Q: A lysine sits near the end of a helix on our target, the bacterial peptidoglycan-associated lipoprotein Pal, and the binder is a nanobody. Here are their sequences.

Target: MGTVYFPFNASDLTEEARATLAQNADYLARRPDTKVQIEGHCDNRGSTEYNLALGERRALSVKAYLVKLGVAPDRMEVISYGEERPADPDQSEEAFARNRRAEFKPLSP

Starting nanobody: EVQLVESGGGVVQPGGSLRLSCVASRIIFSETDMAWYRQTPGNQRDWLATIDTDGDTFYADSVKGRFTVSRDNAKNTVYLQMNSLRPEDTALYYCRDQLRGYWGQGTLVTVSS

Co-folded model of the target and the binder:
């Protein structure tokens, strides 16, 4: 399942994010017993508390969109890691962009 | 108690049309996305269409261009207009409150010659 990326300080879904989520919805439709965790992540600009909330908003935006595409809400759990689990710990703009993301982790099978 | 009541099912010939209705009670209808699903015996319920609180619509590929979802918030009602019906559209059709996960009882659509 593909990772979804966000602009700085935003939780709105981009066109690219929506295209990725359409593919993820199709994957979940083909595997009806699968449950997933949606992990919200941020770059490290801002307070830890701010980024925990932003990560949650990102994951909720992703969940809400997948529900619109027919994925049952009880198949998806949301968690935020804020800035605490960077995909790339560098302080470049390229690294920040890789960190502003929502990831999918399987919870069952 | 929340209730979703589907109606408008029936028997039609291939190529025909039906309009399904789903009336909701005891929910804040304007604040929930509403969706249509269908189920054939022995299979899971398949998602068909969603209409969100802003009125934007989303469709499964199998029904895109043939089915249209709409809503009337004043009547707490979601509709599914089904055109160009095929025998494979034969199923029990459900509406669903996507915010809280409530289901209706279903209405049967049979497409046969």
């Amino acid at each position: 399942m593909g990772t979804v990326y966000f602009p700085f300080n935003a939780s709105d879904l981009t066109e690219e994010a929506r295209a990725t989520l359409a593919q993820n919805a199709d994957y979940l439709a083909r595997r009806p017993d699968t449950k997933v965790q949606i992990e919200g992540h941020c770059d490290n600009r801002g307070s830890t508390e701010y980024n925990l909330a932003l990560g949650e908003r990102r994951a909720l935006s992703v969940k809400a969109y997948l529900v619109k595409l027919g994925v049952a809400p009880d198949r998806m759990e949301v968690i935020s890691y804020g800035e605490e689990r960077p995909a790339d710990p560098d302080q470049s703009e390229e690294a920040f962009a890789r960190n502003r993301r929502a990831e999918f982790k399987p919870l069952s099978p | 108690e929340v209730q979703l009541v589907e109606s408008g099912g029936g028997v039609v010939q291939p190529g025909g049309s039906l309009r399904l209705s789903c009336v909701a009670s005891r929910i804040i209808f304007s604040e929930t996305d509403m969706a249509w699903y269908r189920q054939t015996p022995g299979n899971q319920r398949d998602w068909l269409a969603t209409i969100d609180t802003d009125g934007d619509t989303f469709y499964a590929d199998s029904v895109k261009g043939r089915f249209t979802v709409s809503r009337d918030n004043a009547k707490n009602t979601v509709y599914l207009q089904m055109n160009s019906l095929r025998p494979e559209d034969t199923a029990l059709y459900y509406c669903r409150d996507q915010l809280r996960g409530y289901w209706g009882q279903g209405t049967l659509v049979t497409v046969s010659s």

What kind of evidence do we have?

A: Every structure and binding outcome here is computed, and none is measured in a laboratory. Numbering is sequential along each chain, without an antibody scheme. Each candidate carries one nanobody substitution and is compared with the incumbent, the best design so far. The starting nanobody has no reliably modelled position on Pal.

Q: In which direction does p.Asp52Ser push predicted binding?

A: Downward. This CDR2 substitution removes a negative charge, but neither version docks convincingly, so no contact accounts for the drop.

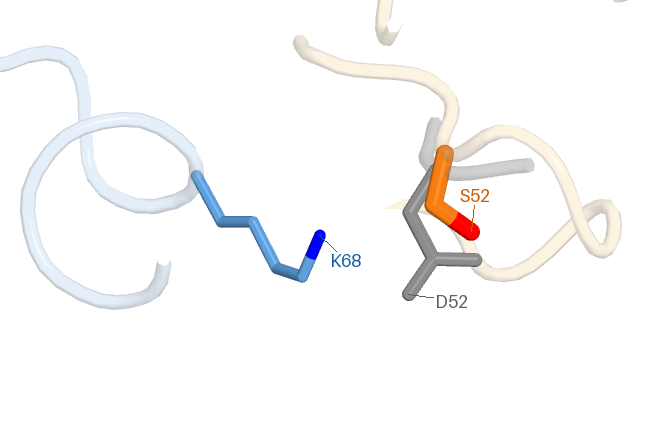
The p.Asp52Ser site beside Pal's Lys68, with the old side chain gray, the new one orange and target residues blue. Throughout, dashed lines are the polar contacts of just the one model drawn; the description keeps to bonds found in a majority of the models.

Q: Does p.Phe58Tyr weaken or strengthen the modelled grip?

A: Neither, it is essentially unchanged. This CDR2 position keeps its aromatic ring and gains a hydroxyl. The docking stays uncertain, and the incumbent stands.

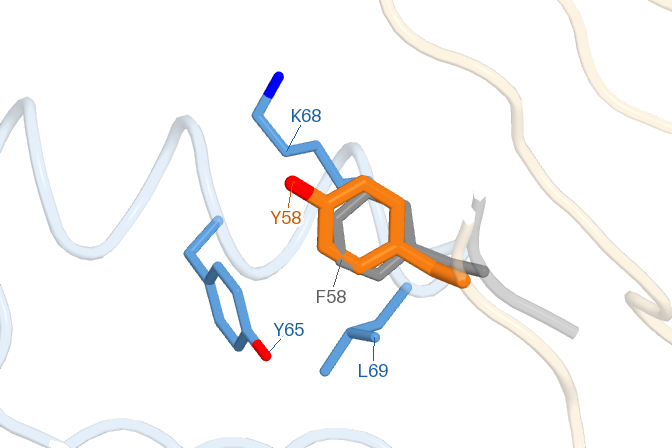
The p.Phe58Tyr site with Pal's Tyr65, Lys68 and Leu69.

Q: Is p.Phe58Thr favourable or unfavourable for binding?

A: Unfavourable, by prediction. A small polar side chain replaces the ring. Losing hydrophobic surface may matter, though there is no dependable pose to confirm it.

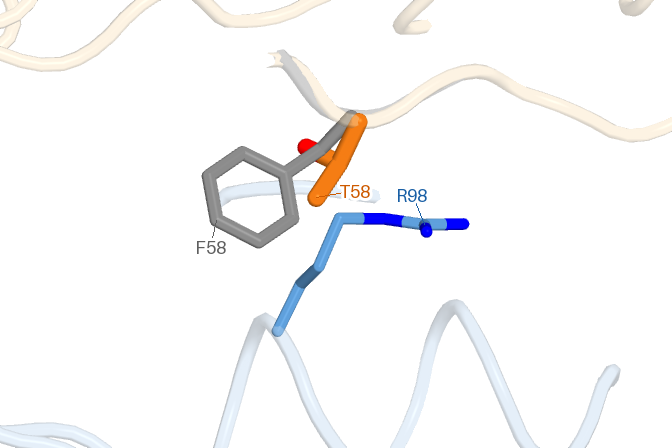
The p.Phe58Thr site with Pal's Arg98, the old binder laid onto the new pose.

Q: Does the p.Phe58Met variant gain or lose affinity?

A: It loses predicted affinity, again without a settled pose. Methionine is hydrophobic but flexible. Since only tyrosine holds level so far, a flat ring may count for more than greasiness alone.

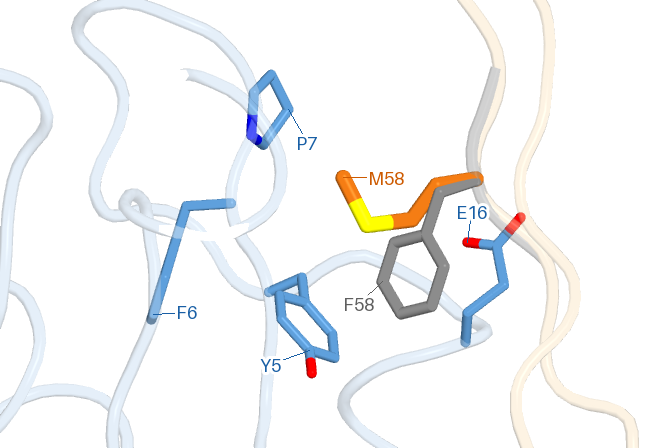
The p.Phe58Met site with Pal's Tyr5, Phe6, Pro7 and Glu16, the old binder laid onto the new pose.

Q: Imagine the incumbent with only p.Thr50Ile changed. How does its affinity compare?

A: It is predicted to be lower. Isoleucine keeps the branching of this CDR2 threonine but drops its hydroxyl and adds bulk. With both versions poorly placed, the cause stays open.

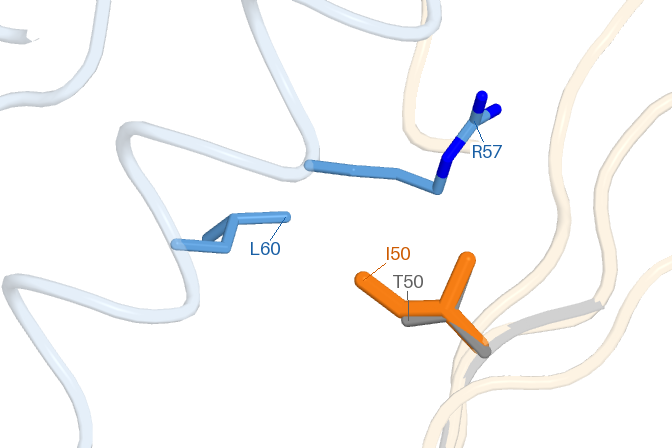
The p.Thr50Ile site with Pal's Arg57 and Leu60, the old binder laid onto the new pose.

Q: Is binding impaired by p.Asp52Asn?

A: Yes, in the prediction. Asparagine has nearly the shape of aspartate without the charge. Together with the serine result, that hints that the charge matters, although the docking remains unresolved.

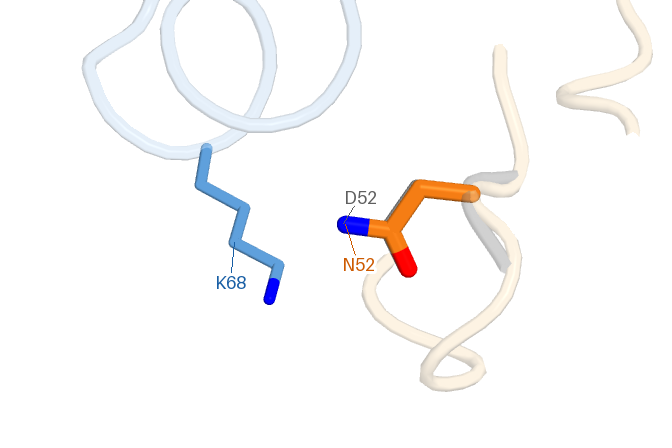
The p.Asp52Asn site with Pal's Lys68.

Q: Which way does p.Arg100Ser move predicted binding?

A: Upward, and the nanobody now settles into a defined pose. Its Ser100, in CDR3, makes no lasting contact with Pal, so the benefit seems indirect, perhaps from removing a long, positive side chain. This candidate becomes the incumbent.

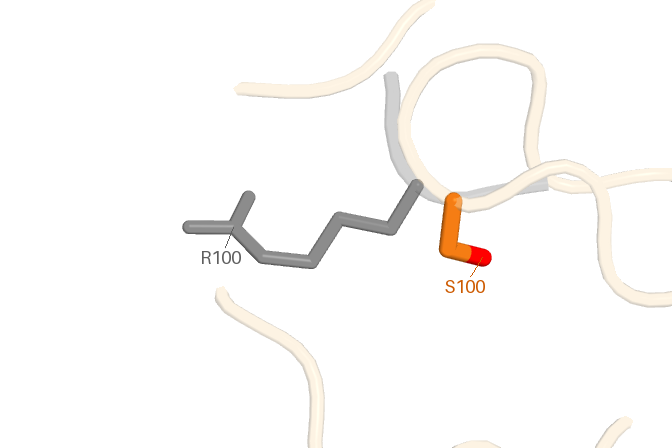
The p.Arg100Ser site, with no target residue close enough to draw.

Q: Does p.Thr50Trp loosen or tighten the grip?

A: It greatly loosens the modelled grip. In the incumbent, the nanobody's Thr50 rests against Pal's Lys68, the lysine near the helix end, and hydrogen-bonds to its backbone. With tryptophan, no reliable pose remains. Like isoleucine, it is larger and lacks the hydroxyl, which suggests a snug spot suited to a small polar group.

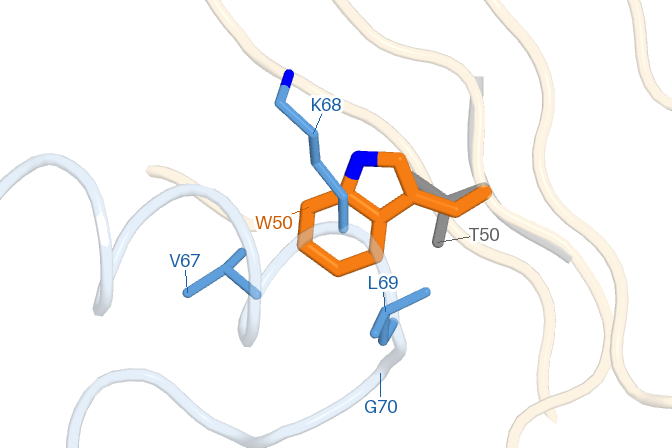
The p.Thr50Trp site with Pal's Val67, Lys68, Leu69 and Gly70, the variant laid onto the earlier design's pose.

Q: Is p.Arg96Leu favourable or unfavourable?

A: It is predicted to be unfavourable. The nanobody's Arg96, in CDR3, only grazes Pal's Ala72 and Pro73, yet leucine leaves the docking uncertain. Such light contacts do not explain the loss.

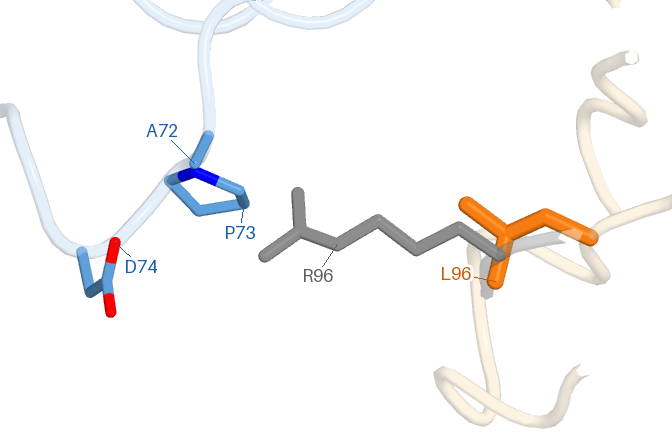
The p.Arg96Leu site with Pal's Ala72, Pro73 and Asp74.

Q: With Ser100 in place, does p.Asp52Ser gain or lose affinity?

A: It loses a great deal of predicted affinity. The incumbent's Asp52 forms a salt bridge with Pal's Lys68. Serine is short and neutral, so it cannot supply that charge pairing, and the pose is no longer dependable.

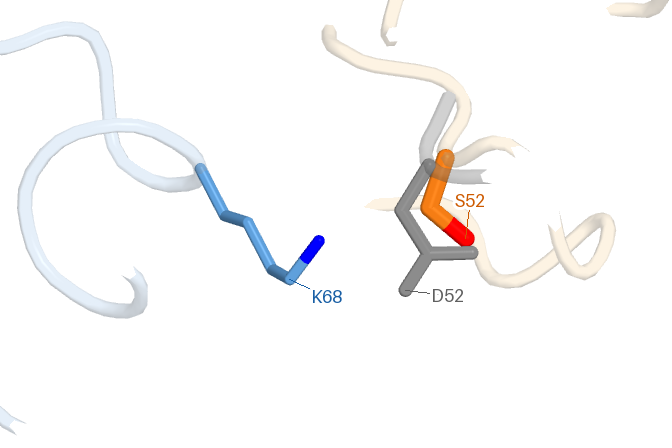
The p.Asp52Ser site with Pal's Lys68.

Q: Suppose the only difference is p.Asp33Tyr. How does affinity compare?

A: It is higher in the model. The nanobody's Asp33, in CDR1, makes a second salt bridge to Pal's Lys68, and tyrosine trades that for packing against Pal's Val67 and Lys68. The nanobody's Asp52 now also presses against the lysine, while its Gln98 stops packing against Val67.

Lysine has a hydrocarbon stem as well as a charged tip. With Asp52 already meeting the charge, a ring covering nonpolar surface plausibly offers more than another acid. The new incumbent carries p.Asp33Tyr + p.Arg100Ser.

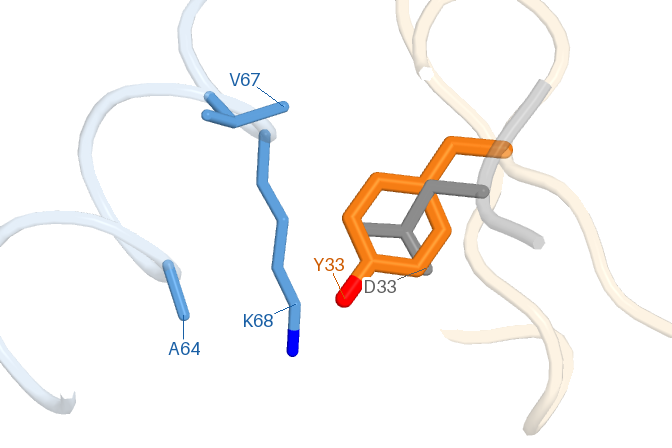
The p.Asp33Tyr site with Pal's Ala64, Val67 and Lys68.

Q: Does p.Thr50Trp impair binding in this incumbent?

A: Yes, predicted binding suffers severely. Thr50 still lies against Pal's Lys68 and bonds to its backbone, whereas the tryptophan version finds no stable placement. The large ring probably crowds this close approach.

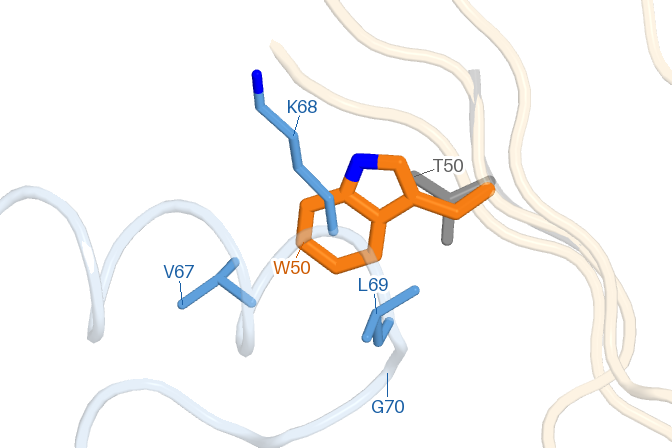
The p.Thr50Trp site with Pal's Val67, Lys68, Leu69 and Gly70, the variant laid onto the earlier design's pose.

Q: In which direction does p.Asp52Tyr push binding?

A: Sharply downward, by prediction. Asp52 provides both packing and a salt bridge to Pal's Lys68, and tyrosine leaves no trustworthy pose. The exchange that helps at position 33 hurts here, presumably because it removes the lysine's remaining charged partner.

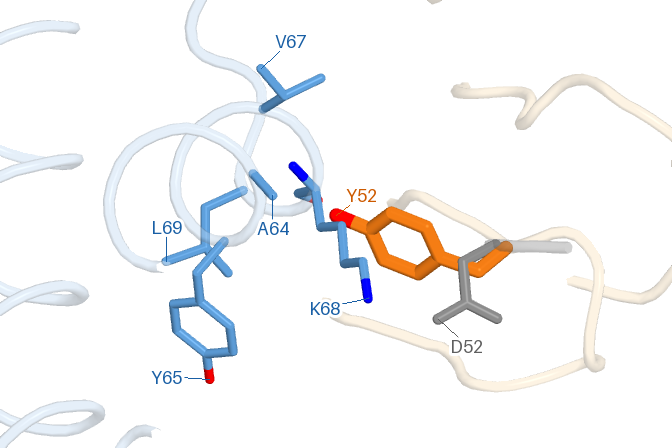
The p.Asp52Tyr site with Pal's Ala64, Tyr65, Val67, Lys68 and Leu69, the variant laid onto the earlier design's pose.

Q: With Tyr33 present, does p.Asp52Ser weaken or strengthen the grip?

A: It weakens the computed grip. The salt bridge and packing with Pal's Lys68 disappear, and the nanobody adopts a different pose in which Ser52 has no consistent target contact. The aspartate appears to help fix the orientation.

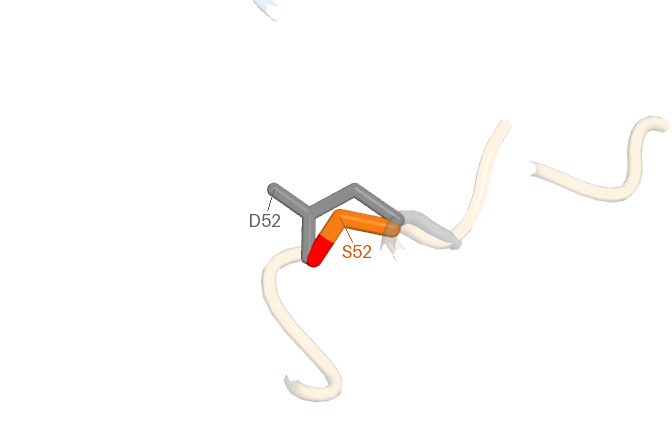
The p.Asp52Ser site, the old binder laid onto the new pose, with no target residue close enough to draw.

Q: Is p.Arg96Val favourable or unfavourable for binding?

A: Strongly favourable, in the prediction. Arg96 merely brushes Pal's Ala72, and valine has no persistent target contact at all. Elsewhere, the nanobody's Gln98 regains its packing on Pal's Val67, while its framework Gln44 stops packing on Pal's Pro32.

These shifts hardly explain so large a gain. Removing the charge is unlikely to be the whole story, since leucine does that too and fares worse in an earlier incumbent. The short, branched valine may support a better CDR3 shape. The incumbent now carries p.Asp33Tyr + p.Arg96Val + p.Arg100Ser.

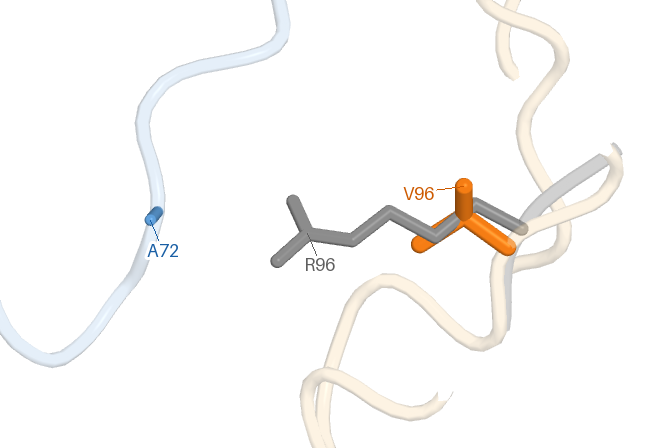
The p.Arg96Val site with Pal's Ala72.

Q: Does the p.Phe58Trp variant gain or lose affinity?

A: It loses predicted affinity by a wide margin. The nanobody's Phe58 nestles against Pal's Tyr65, Lys68 and Leu69. Tryptophan keeps the latter two but loses Tyr65, and the nanobody's Asp52 no longer packs on the lysine. Taken with the earlier substitutions here, this suggests a patch that fits a single six-membered ring.

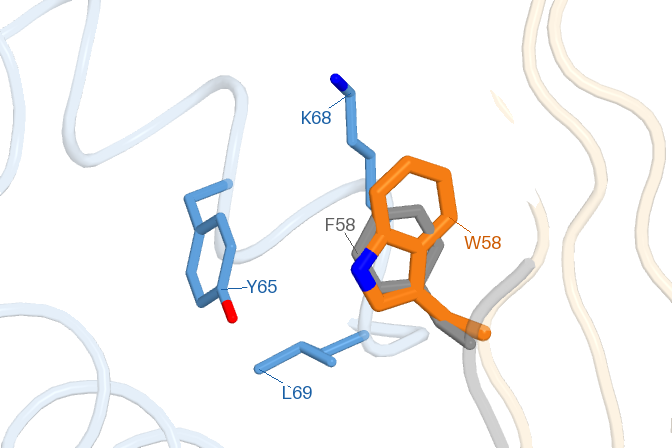
The p.Phe58Trp site with Pal's Tyr65, Lys68 and Leu69.

Q: Picture this incumbent with only p.Asp52Asn changed. How does its affinity compare?

A: It is expected to be far lower. Asparagine could fill about the same space, but it cannot form the salt bridge to Pal's Lys68, and the docking becomes unreliable. Such a close match in shape is the clearest evidence that this position needs the charge.

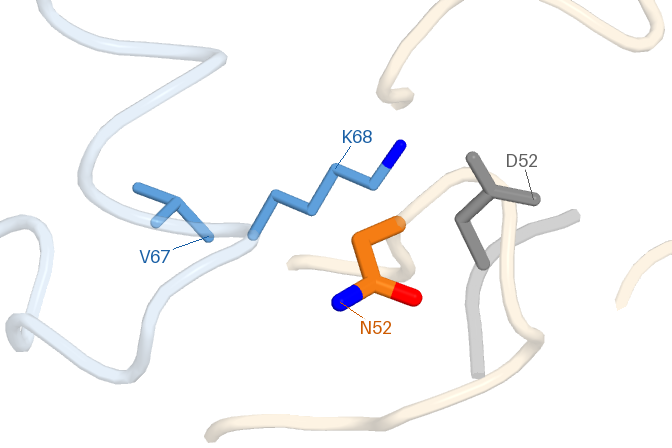
The p.Asp52Asn site with Pal's Val67 and Lys68.

Q: Is binding impaired by the reversion p.Tyr33Asp?

A: Yes, heavily so in the model. Tyr33 lies against Pal's Val67 and Lys68, whereas the restored aspartate only skims the lysine, without its former salt bridge. The nanobody also loses the hydrogen bonds from its Tyr37 and Gln44 to the backbone of Pal's Gly70 and Ala29, respectively, and its Gln98 packing on Val67. The ring seems to steady contacts well beyond its own.

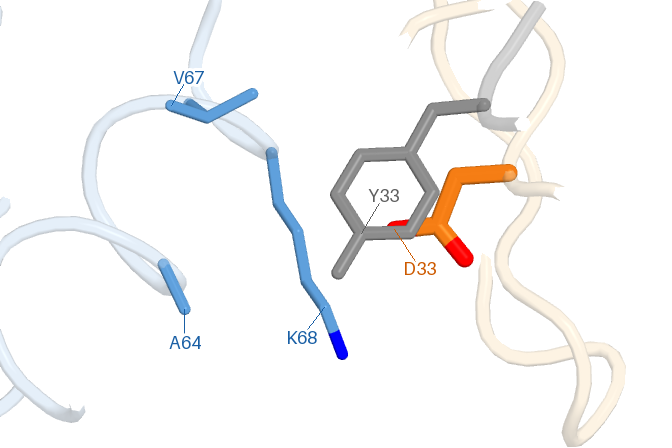
The p.Tyr33Asp site with Pal's Ala64, Val67 and Lys68.

Q: Which design comes out best overall?

A: The one carrying p.Asp33Tyr + p.Arg96Val + p.Arg100Ser. Its predicted binding is far better than that of the starting nanobody, and its interface is modelled with confidence.

Final nanobody: EVQLVESGGGVVQPGGSLRLSCVASRIIFSETYMAWYRQTPGNQRDWLATIDTDGDTFYADSVKGRFTVSRDNAKNTVYLQMNSLRPEDTALYYCVDQLSGYWGQGTLVTVSS

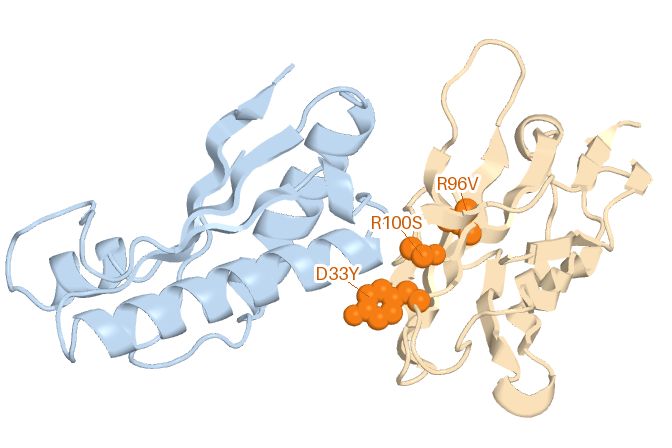
The whole final complex, with Pal pale blue, the nanobody pale orange and the side chains that differ from the start as orange spheres.

Q: What does this target want from a binder?

A: The predictions favour a binder that surrounds Pal's Lys68 and meets each part of it. On the nanobody, that means a negative aspartate at 52 for the charge, a small threonine at 50 for the backbone, and tyrosine at 33 to pack against the lysine and neighbouring Val67. Phenylalanine at 58 covers Pal's Tyr65, Lys68 and Leu69. Tyrosine looks equivalent there, but only in a design whose pose is uncertain.

Around this core, the nanobody's Gln98 packs on Pal's Val67 and hydrogen-bonds to its backbone. The framework contributes too: Trp47 lies against Pal's Leu69 and Gly70, while Tyr37 and Gln44 bond to the backbone of Pal's Gly70 and Ala29. None of these four nanobody positions is varied, so their preferences remain untested.

In CDR3, the predictions favour valine at 96 and serine at 100 over the original arginines, although neither holds a steady contact with Pal. They argue against neutral residues at 52, bulkier ones at 50, a return to aspartate at 33, leucine at 96, and threonine, methionine or tryptophan at 58.